A tryptophan on a strand near the end of the target chain is the landmark of this site. The target is a WxL domain-containing protein from Companilactobacillus farciminis, and its partner is an 83-residue minibinder. All structures and binding outcomes here are computed, and none has been measured.

Target sequence: MITIQSILITYTDGENYYISQTDLREFYSSPNIDTHIDFNQGTNVEKFLQTADFESFFDWGDLNLSTKEENEISLITYDNYGRKSNTINYSVIYQNKDLSLDVNDYRFNPVNLGGKKLISRQGDWDVKVNSYNAKCQLFAQQTSDFVLENNFNTVMNAGMIFKDENDDVRSLIDEKQLIAYDSTGGKVDKVTDVADAWDSDEGILLQLNGLNLPGEYSSELTWTLVDSDM

Starting binder: MVRVEISDDVDEDGRPRLRVRLFTNEKDFKKVNKILLKVIIFTALEFPDAKEVLIIIFFLKNVEFEDGKYVYKGGKKFSFKIS

Folding the sequences together gives this model.
């Protein structure tokens, strides 16, 4: 049976790091390495990273890698007969990404009993996506009922909806809904003001579905901002 | 925090390669590079027939990893008055 006995790592600039058979044996003999773990590819490598104390077994100098350009690393494995087994070429790229959402607590316009059934936003809502080097999607879902502020047993017969520019309506109750996206992904800081694009009868609105007791109700909407390059 | 995703990929010429996506909010590049070395050793041992590997290291600010995606997630209060 052919097994890996040693590894040579060569950087593009010609620096070399050699991992000996002794180093590999000491690494695999560490009590922090569990060879009986059931793995999938992602879980196995993350478990490996958490359970291995590499600083105790490998005296590596600082890697001199560029954070701005693609780096090339060559790795050569040697078998138990000292023969060159495989050459693996690594391309290593650093990418900075930033993605964040600025949102607040919001209000819908008040109504009188027997009034409008589709309720618009009170005031200007600031729903802002900050991005750098990231394509993104913004989702929203109503994650609680509207309940009366002084009586949590009183649930309003209502739900939040999203109405797009084509007058298509989607409920925010049953599943998260796509509210906005940005497919540009440029390496420049960008602020997207999502709610600024909505007319007063578009975007997130409140749909009343029946008679409700007077009072102030509140609910929770969960925002999810996703890096869509992933 | 460190997340690692390994998948099959093809290069621009259609040649097979291994793609590794490493996601971290670690700010110390020396620590990131040590994690990178661990990933390189892991792939060399677990994928000994690989010829080409692309490693992409994502520095993530203000996001969390959820259900295989990087997300910002939070609830906000919505209120309404009936008179």
């Amino acid at each position: 049976m052919i097994t890996i006995q040693s590894i040579l790592i060569t950087y593009t600039d010609g620096e070399n790091y050699y991992i000996s058979q002794t180093d590999l044996r000491e690494f695999y003999s560490s009590p922090n390495i569990d060879t009986h773990i059931d793995f999938n590819q992602g879980t196995n490598v993350e478990k490996f990273l958490q359970t291995a104390d590499f600083e105790s077994f490998f005296d590596w100098g600082d890697l001199n890698l560029s954070t701005k350009e693609e780096n090339e690393i060559s790795l050569i494995t040697y078998d138990n007969y000292g023969r060159k087994s495989n050459t693996i070429n690594y391309s290593v790229i650093y990418q900075n990404k930033d993605l964040s959402l600025d949102v607040n607590d919001y209000r819908f316009n008040p109504v009188n009993l027997g009034g409008k059934k589709l309720i618009s936003r009170q005031g200007d809502w600031d729903v802002k996506v900050n991005s750098y080097n990231a394509k993104c999607q913004l989702f929203a879902q109503q994650t609680s009922d509207f309940v009366l502020e002084n009586n949590f047993n009183t649930v309003m017969n209502a739900g939040m909806i999203f109405k797009d520019e084509n007058d298509d309506v989607r409920s925010l109750i049953d599943e998260k809904q796509l509210i906005a996206y940005d497919s540009t992904g440029g390496k420049v800081d960008k602020v997207t003001d999502v709610a600024d694009a909505w007319d007063s009868d578009e975007g997130i609105l409140l749909q009343l579905n029946g008679l409700n007791l007077p009072g102030e109700y509140s609910s929770e909407l969960t925002w999810t901002l996703v890096d869509s390059d992933m | 925090m460190v997340r690692v995703e390994i998948s099959d990929d093809v290069d621009e010429d259609g040649r097979p390669r291994l793609r590794v996506r490493l996601f971290t909010n670690e700010k110390d590049f020396k620590k990131v590079n040590k994690i990178l070395l661990k990933v390189i050793i892991f792939t060399a041992l677990e994928f000994p027939d690989a010829k080409e590997v692309l490693i992409i290291i994502f520095f993530l600010k203000n996001v969390e990893f959820e259900d295989g995606k990087y997300v910002y997630k939070g609830g906000k209060k919505f209120s309404f008055k009936i008179s």

The starting binder lays one helix against the target and pairs two strands with target strands. It is the current lead until a variant outranks it.

Trial 1 combines p.Ile6His, p.Arg21Met and p.Pro48Asn, which are predicted to impair binding severely. Originally, binder Ile6 packs on target Val45, Arg21 grazes target Asp229 and Met230, and the Pro48 backbone hydrogen-bonds to target Asn86. The variant has no reliable pose, so contacts cannot identify the cause.

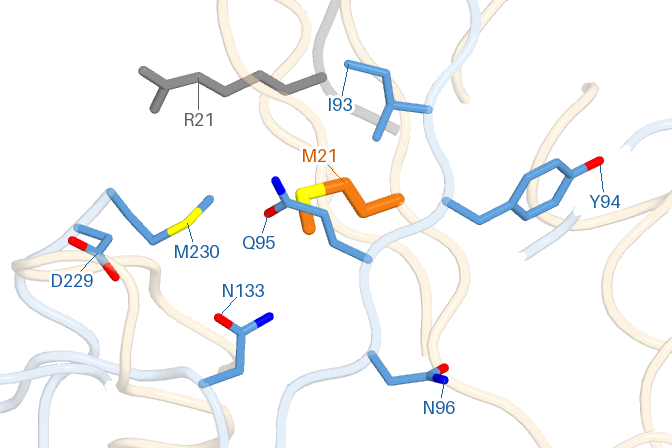
The p.Arg21Met variant laid onto the earlier pose near target Asp229 and Met230, with the old side chain gray, the new one orange and target residues blue. In every panel, a dashed line is a polar contact in that particular model; the discussion ignores those that don't recur across predictions.

In trial 2, p.Phe29Leu, p.Leu36Pro, p.Val53Ile and p.Lys77Val send predicted affinity sharply down. The pose shifts: binder Leu29 loses target Thr67, Ile53 pairs farther along its target strand, and Val77 takes over much of the hydrophobic pocket that held binder Phe78. Pro36 leaves target Val92 and, lacking a backbone NH, may distort the helix.

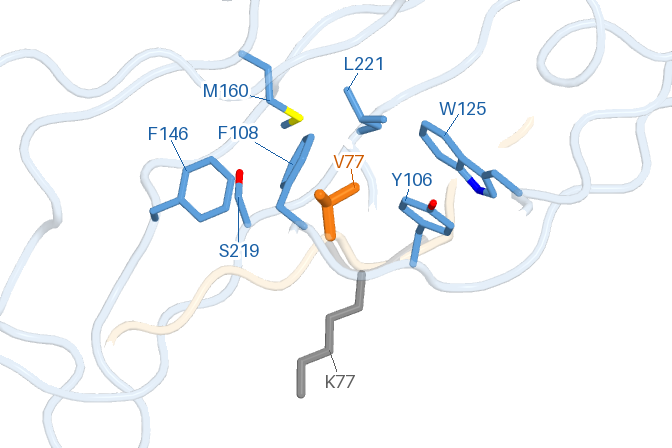
The p.Lys77Val site with target Phe108, Trp125, Met160 and Leu221.

For trial 3, with p.Leu37Phe, p.Val39Pro and p.Phe80Ile, the computed effect on binding is strongly unfavorable. Beforehand, binder Leu37 packs on target Trp60 and Leu63, Val39 on target Leu49, and Phe80 in a broad hydrophobic pocket. No dependable pose emerges; another proline within the helix is a plausible cause.

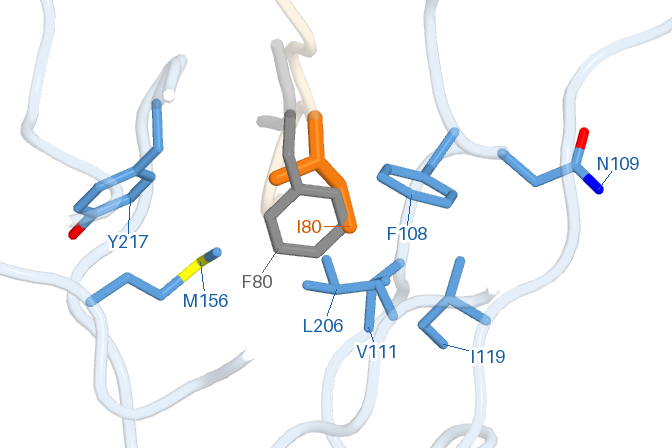
The p.Phe80Ile site with target Phe108, Val111, Met156 and Leu206.

Trial 4 introduces p.Arg21Ile, p.Glu52Asn and p.Ile55Trp, and modelled binding suffers greatly. Binder Ile21 makes no lasting contact, and Asn52 loses the hydrogen bond to target Asn89. Trp55 keeps its strand pairing and its packing on target Tyr90 and Val92, but may be too bulky there.

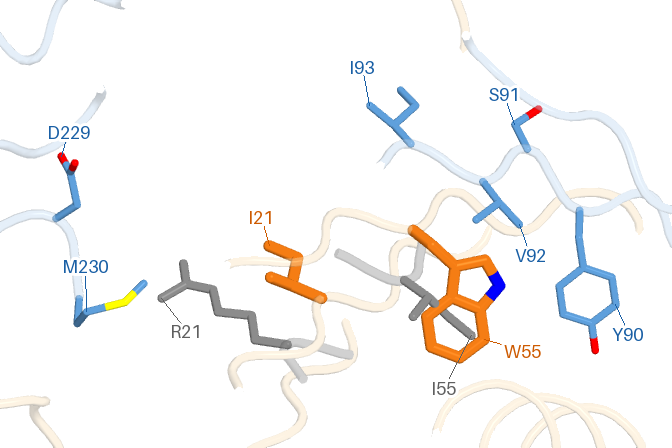
The p.Ile55Trp and p.Arg21Ile sites with target Tyr90, Val92, Asp229 and Met230.

With p.Lys38Met, p.Phe47Tyr and p.Glu52Met in trial 5, expected affinity falls steeply. In the current lead, binder Lys38 lies on target Leu49 and Phe54, Phe47 touches target Gln41, and Glu52 bonds to target Asn89. The variant cannot be placed with confidence, leaving the loss unexplained.

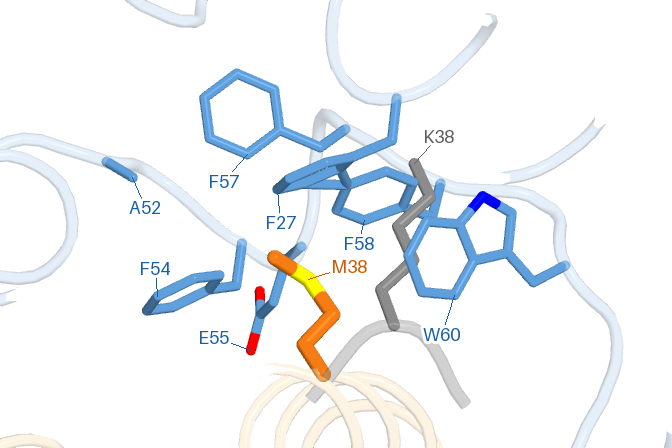
The p.Lys38Met site with target Phe54, Glu55 and Trp60.

Trial 6 brings p.Leu45Glu, p.Pro48Gln, p.Ile55Met and p.Phe78Leu, whose predicted effect is unfavorable. In a shifted pose, binder Glu45 leaves target Ile4 and Tyr28, Gln48 only grazes target Asn86, and Met55 loses its strand contacts. Leu78 stays in its pocket but no longer reaches target Trp223. Lost hydrophobic packing and strand pairing probably both contribute.

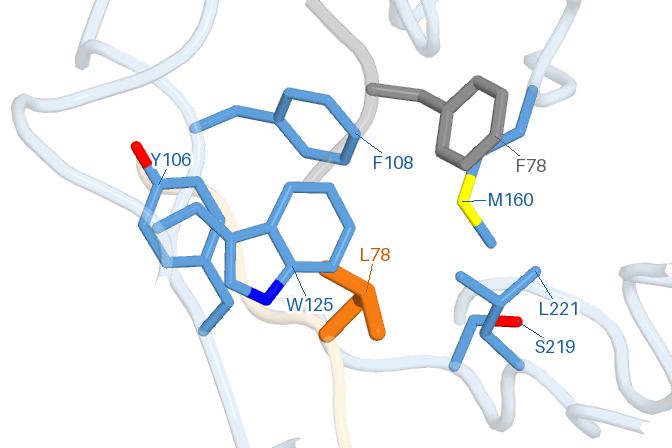
The p.Phe78Leu site with target Tyr106, Phe108 and Trp125, the old binder laid onto the new pose.

The mutations of trial 7, p.Phe59Asn, p.Val63Glu and p.Lys76Gly, scarcely move predicted binding. Binder Asn59 and Gly76 give up strand pairing and packing, on target Tyr94 and Trp223 respectively, while Glu63 loses a faint contact with target Leu99. The contacts do not explain this tolerance.

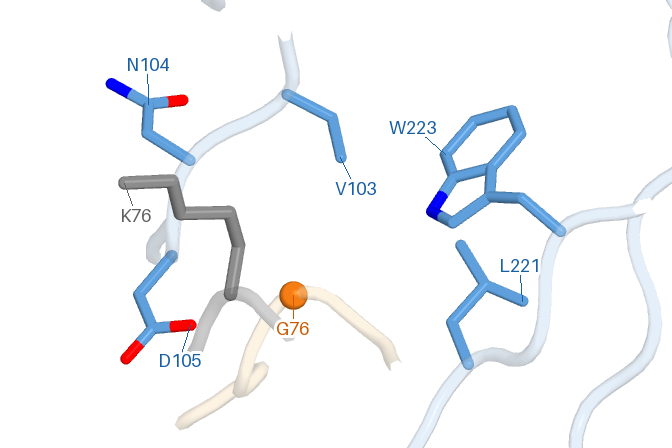
The p.Lys76Gly site with target Val103, Asn104 and Trp223.

In trial 8, p.Ile56Thr, p.Lys69Glu and p.Lys77Arg leave computed affinity flat. Binder Thr56 still packs on target Gln95, Arg77 repeats lysine's contacts with target Asp105, Tyr106 and Ser218, and Glu69 loosens from target Val226. Threonine keeps isoleucine's branching and arginine keeps lysine's charge, which probably limits the disturbance.

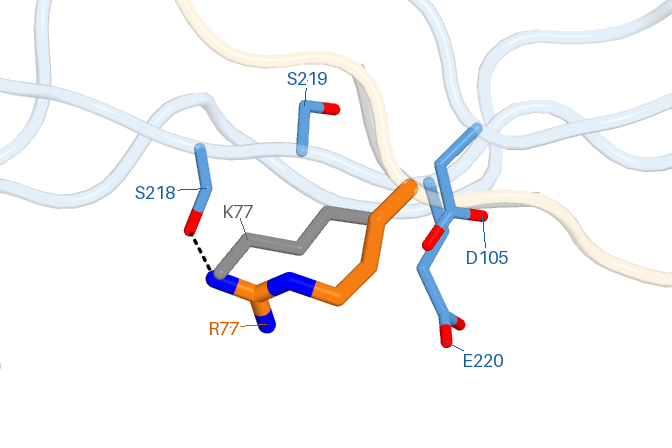
The p.Lys77Arg site with target Asp105 and Ser218.

For trial 9, with p.Lys51Gly, p.Glu52Asn and p.Ile56Thr, the modelled effect is favorable. Binder Gly51 retains its backbone bond to target Asn89, Asn52 loses its hydrogen bond to that residue, and Thr56 stays on target Gln95. No new contact explains the gain, though glycine and asparagine may suit the loop's shape. All three carry forward.

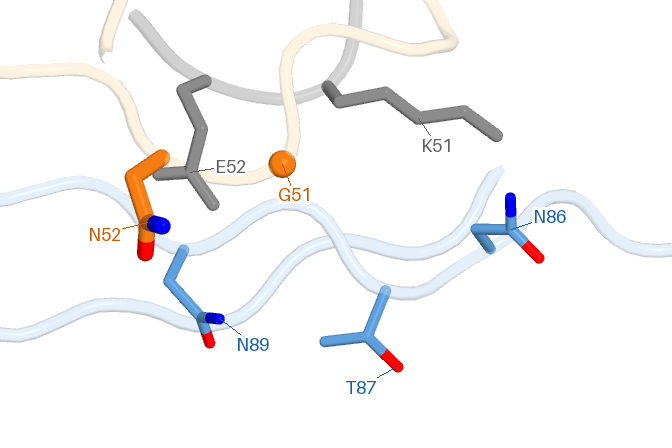
The p.Lys51Gly and p.Glu52Asn sites with target Asn86, Thr87 and Asn89.

Trial 10 tests p.Lys38Arg, p.Phe58Gln and p.Gly74Asp, which make little difference to predicted binding. Binder residue 38 trades a hydrogen bond to target Asn32, present in the current lead, for packing on target Leu49 and Phe54. Gln58 loosens from target Gln95 and Lys97, while Asp74 adds target Val103. These changes may cancel.

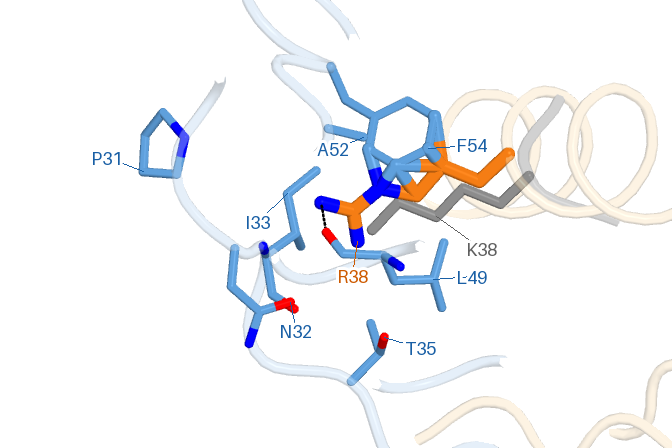
The p.Lys38Arg site with target Asn32, Leu49 and Phe54.

With p.Asn33Glu, p.Leu60Tyr and p.Lys76Glu in trial 11, expected affinity holds level. Binder Glu33 hydrogen-bonds to the backbone of target residues 63 to 65, and Tyr60 to target Asp227. However, Glu33 sits near target Asp62 and Glu76 near target Asp105, so repulsion may offset the new bonds.

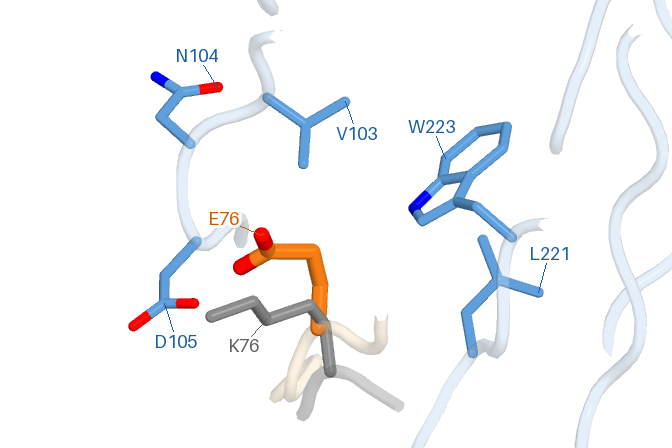
The p.Lys76Glu site with target Val103, Asp105 and Trp223.

Trial 12 makes p.Lys34Met, p.Phe58Arg and p.Ser79Lys, and the computed effect is unfavorable. Binder Met34 gains packing on target Phe54, while Arg58 and Lys79 form salt bridges with target Asp227 and Glu149. Yet they also approach target Lys97 and Arg107, and the serine's hydrogen bond to Arg107 disappears. Like charges may outweigh the bridges.

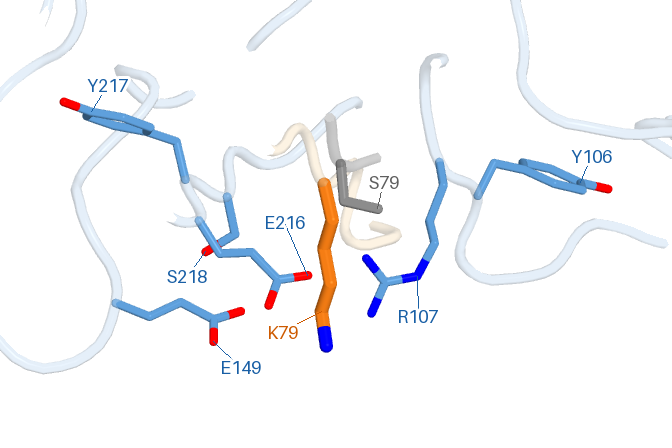
The p.Ser79Lys site with target Arg107 and Glu149.

Trial 13, with p.Phe42Ile, p.Ile57Val and p.Phe80Thr, leaves modelled binding about where it was. Binder Ile42 keeps target Phe48 among otherwise new neighbors, and Val57 preserves its strand contacts. Thr80 loses much of phenylalanine's packing but keeps its backbone pairing and hydrogen-bonds to the backbone of target Asn109. This pocket apparently does not demand a ring.

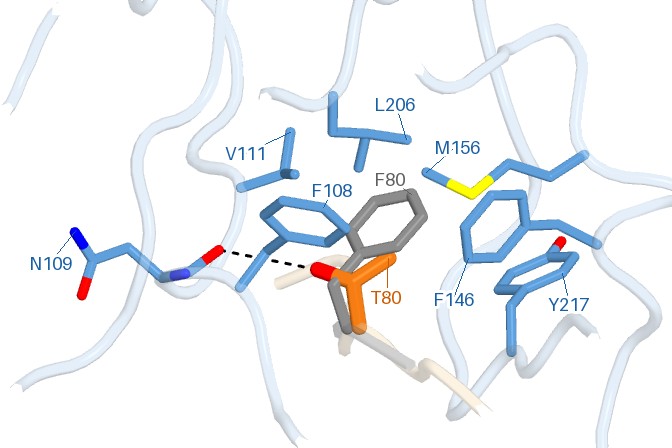
The p.Phe80Thr site with target Asn109, Met156 and Leu206.

In trial 14, p.Asn33Glu, p.Tyr72Val and p.Gly75Ser raise predicted affinity. Binder Glu33 exchanges target Trp60 and Tyr94 for the backbone of target residues 63 to 65, whose NH groups would suit a carboxylate. Val72 adds packing on target Leu99, and Ser75 hydrogen-bonds to target Glu220 and Thr222, which glycine only grazed. Their shares cannot be separated, and all three join the current lead.

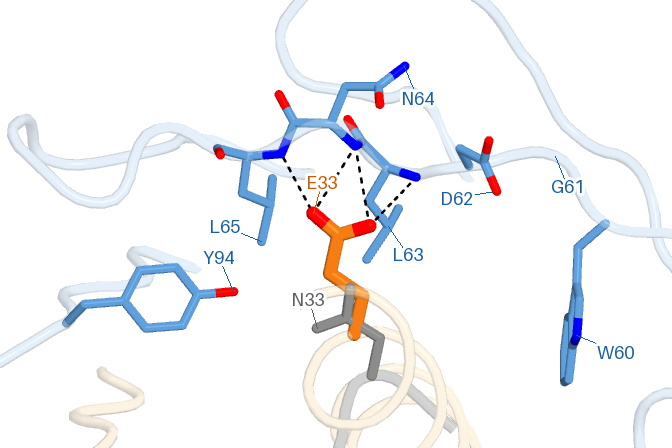
The p.Asn33Glu site with target Leu63, Asn64 and Leu65.

For trial 15, with p.Leu60Tyr, p.Gly74Ser, p.Lys77Arg and p.Lys81Ala, the expected effect on binding is favorable. Binder Tyr60 keeps target Lys97 and adds a hydrogen bond to target Asp227. Arg77 bridges target Asp105 as well as Glu149, which lysine already reached. Ser74 and Ala81 preserve their backbone pairing. The added polar bonds may help, although Tyr60 and Arg77 each appeared in a neutral trial. All four are kept.

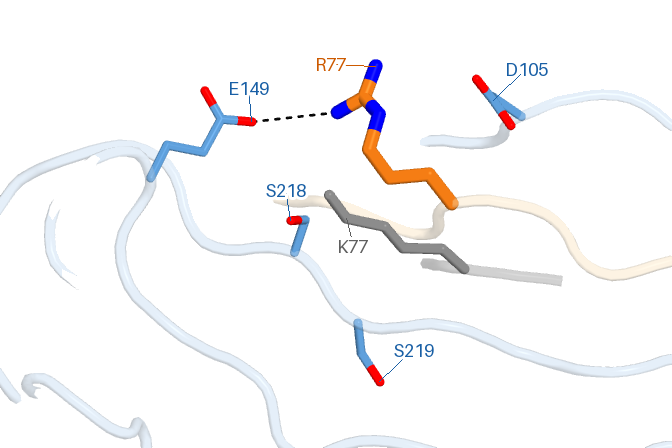
The p.Lys77Arg site with target Asp105, Glu149 and Ser218.

Trial 16 applies p.Phe23Ala, p.Leu36Phe and p.Ile57Tyr, which are predicted to impair binding. Binder Ala23 loses target Lys97, Phe36 extends from target Val92 to Leu63, Leu65 and Ile73, and Tyr57 keeps isoleucine's contacts. Binder Arg77 also loses its bridge to target Glu149. The two new rings may crowd the interface, but the contacts do not settle this.

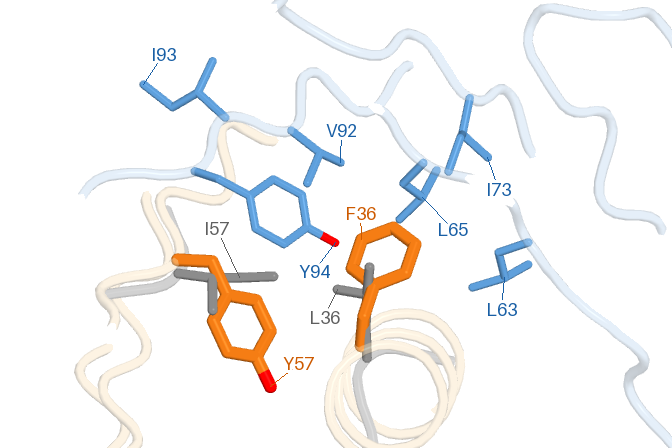
The p.Ile57Tyr and p.Leu36Phe sites with target Leu63, Ile73, Val92 and Tyr94.

The best design overall comes from trial 15 and includes the mutations of trials 9 and 14. Its modelled interface is confident, and its predicted binding is far better than the starting binder's.

Final binder: MVRVEISDDVDEDGRPRLRVRLFTNEKDFKKVEKILLKVIIFTALEFPDAGNVLITIFFYKNVEFEDGKYVVKSSKRFSFAIS

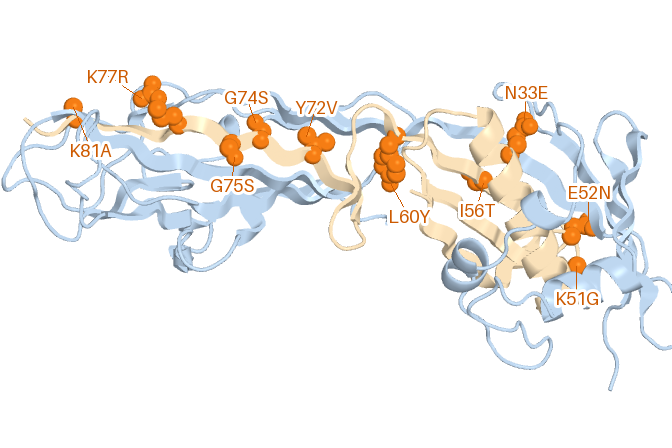
The final complex, with the target pale blue, the binder pale orange and side chains that differ from the start as orange spheres.

Against this target, the predictions favor two paired strands and an unbroken helix. Binder residues 53 to 59 pair with target residues 89 to 97, and binder residues 70 to 83 follow target residues 215 to 227, also pairing with target Tyr106, Phe108 and Val111. The favored designs keep isoleucine at binder position 55 and phenylalanine at 78, beside target Trp223, whereas position 80 tolerates threonine. The helix presents hydrophobic side chains at 36, 37, 41, 42 and 45.

Around this core, the predictions favor glutamate at binder position 33, tyrosine at 60, valine at 72, serine at 75 and arginine at 77, with glycine and asparagine in the loop at 51 and 52. Because mutations always come in groups, each preference is an inference. The same caution applies to what the models disfavor: proline within the helix, charge at binder position 45, bulky rings at 55 or 57, and positive side chains beside target Lys97 and Arg107.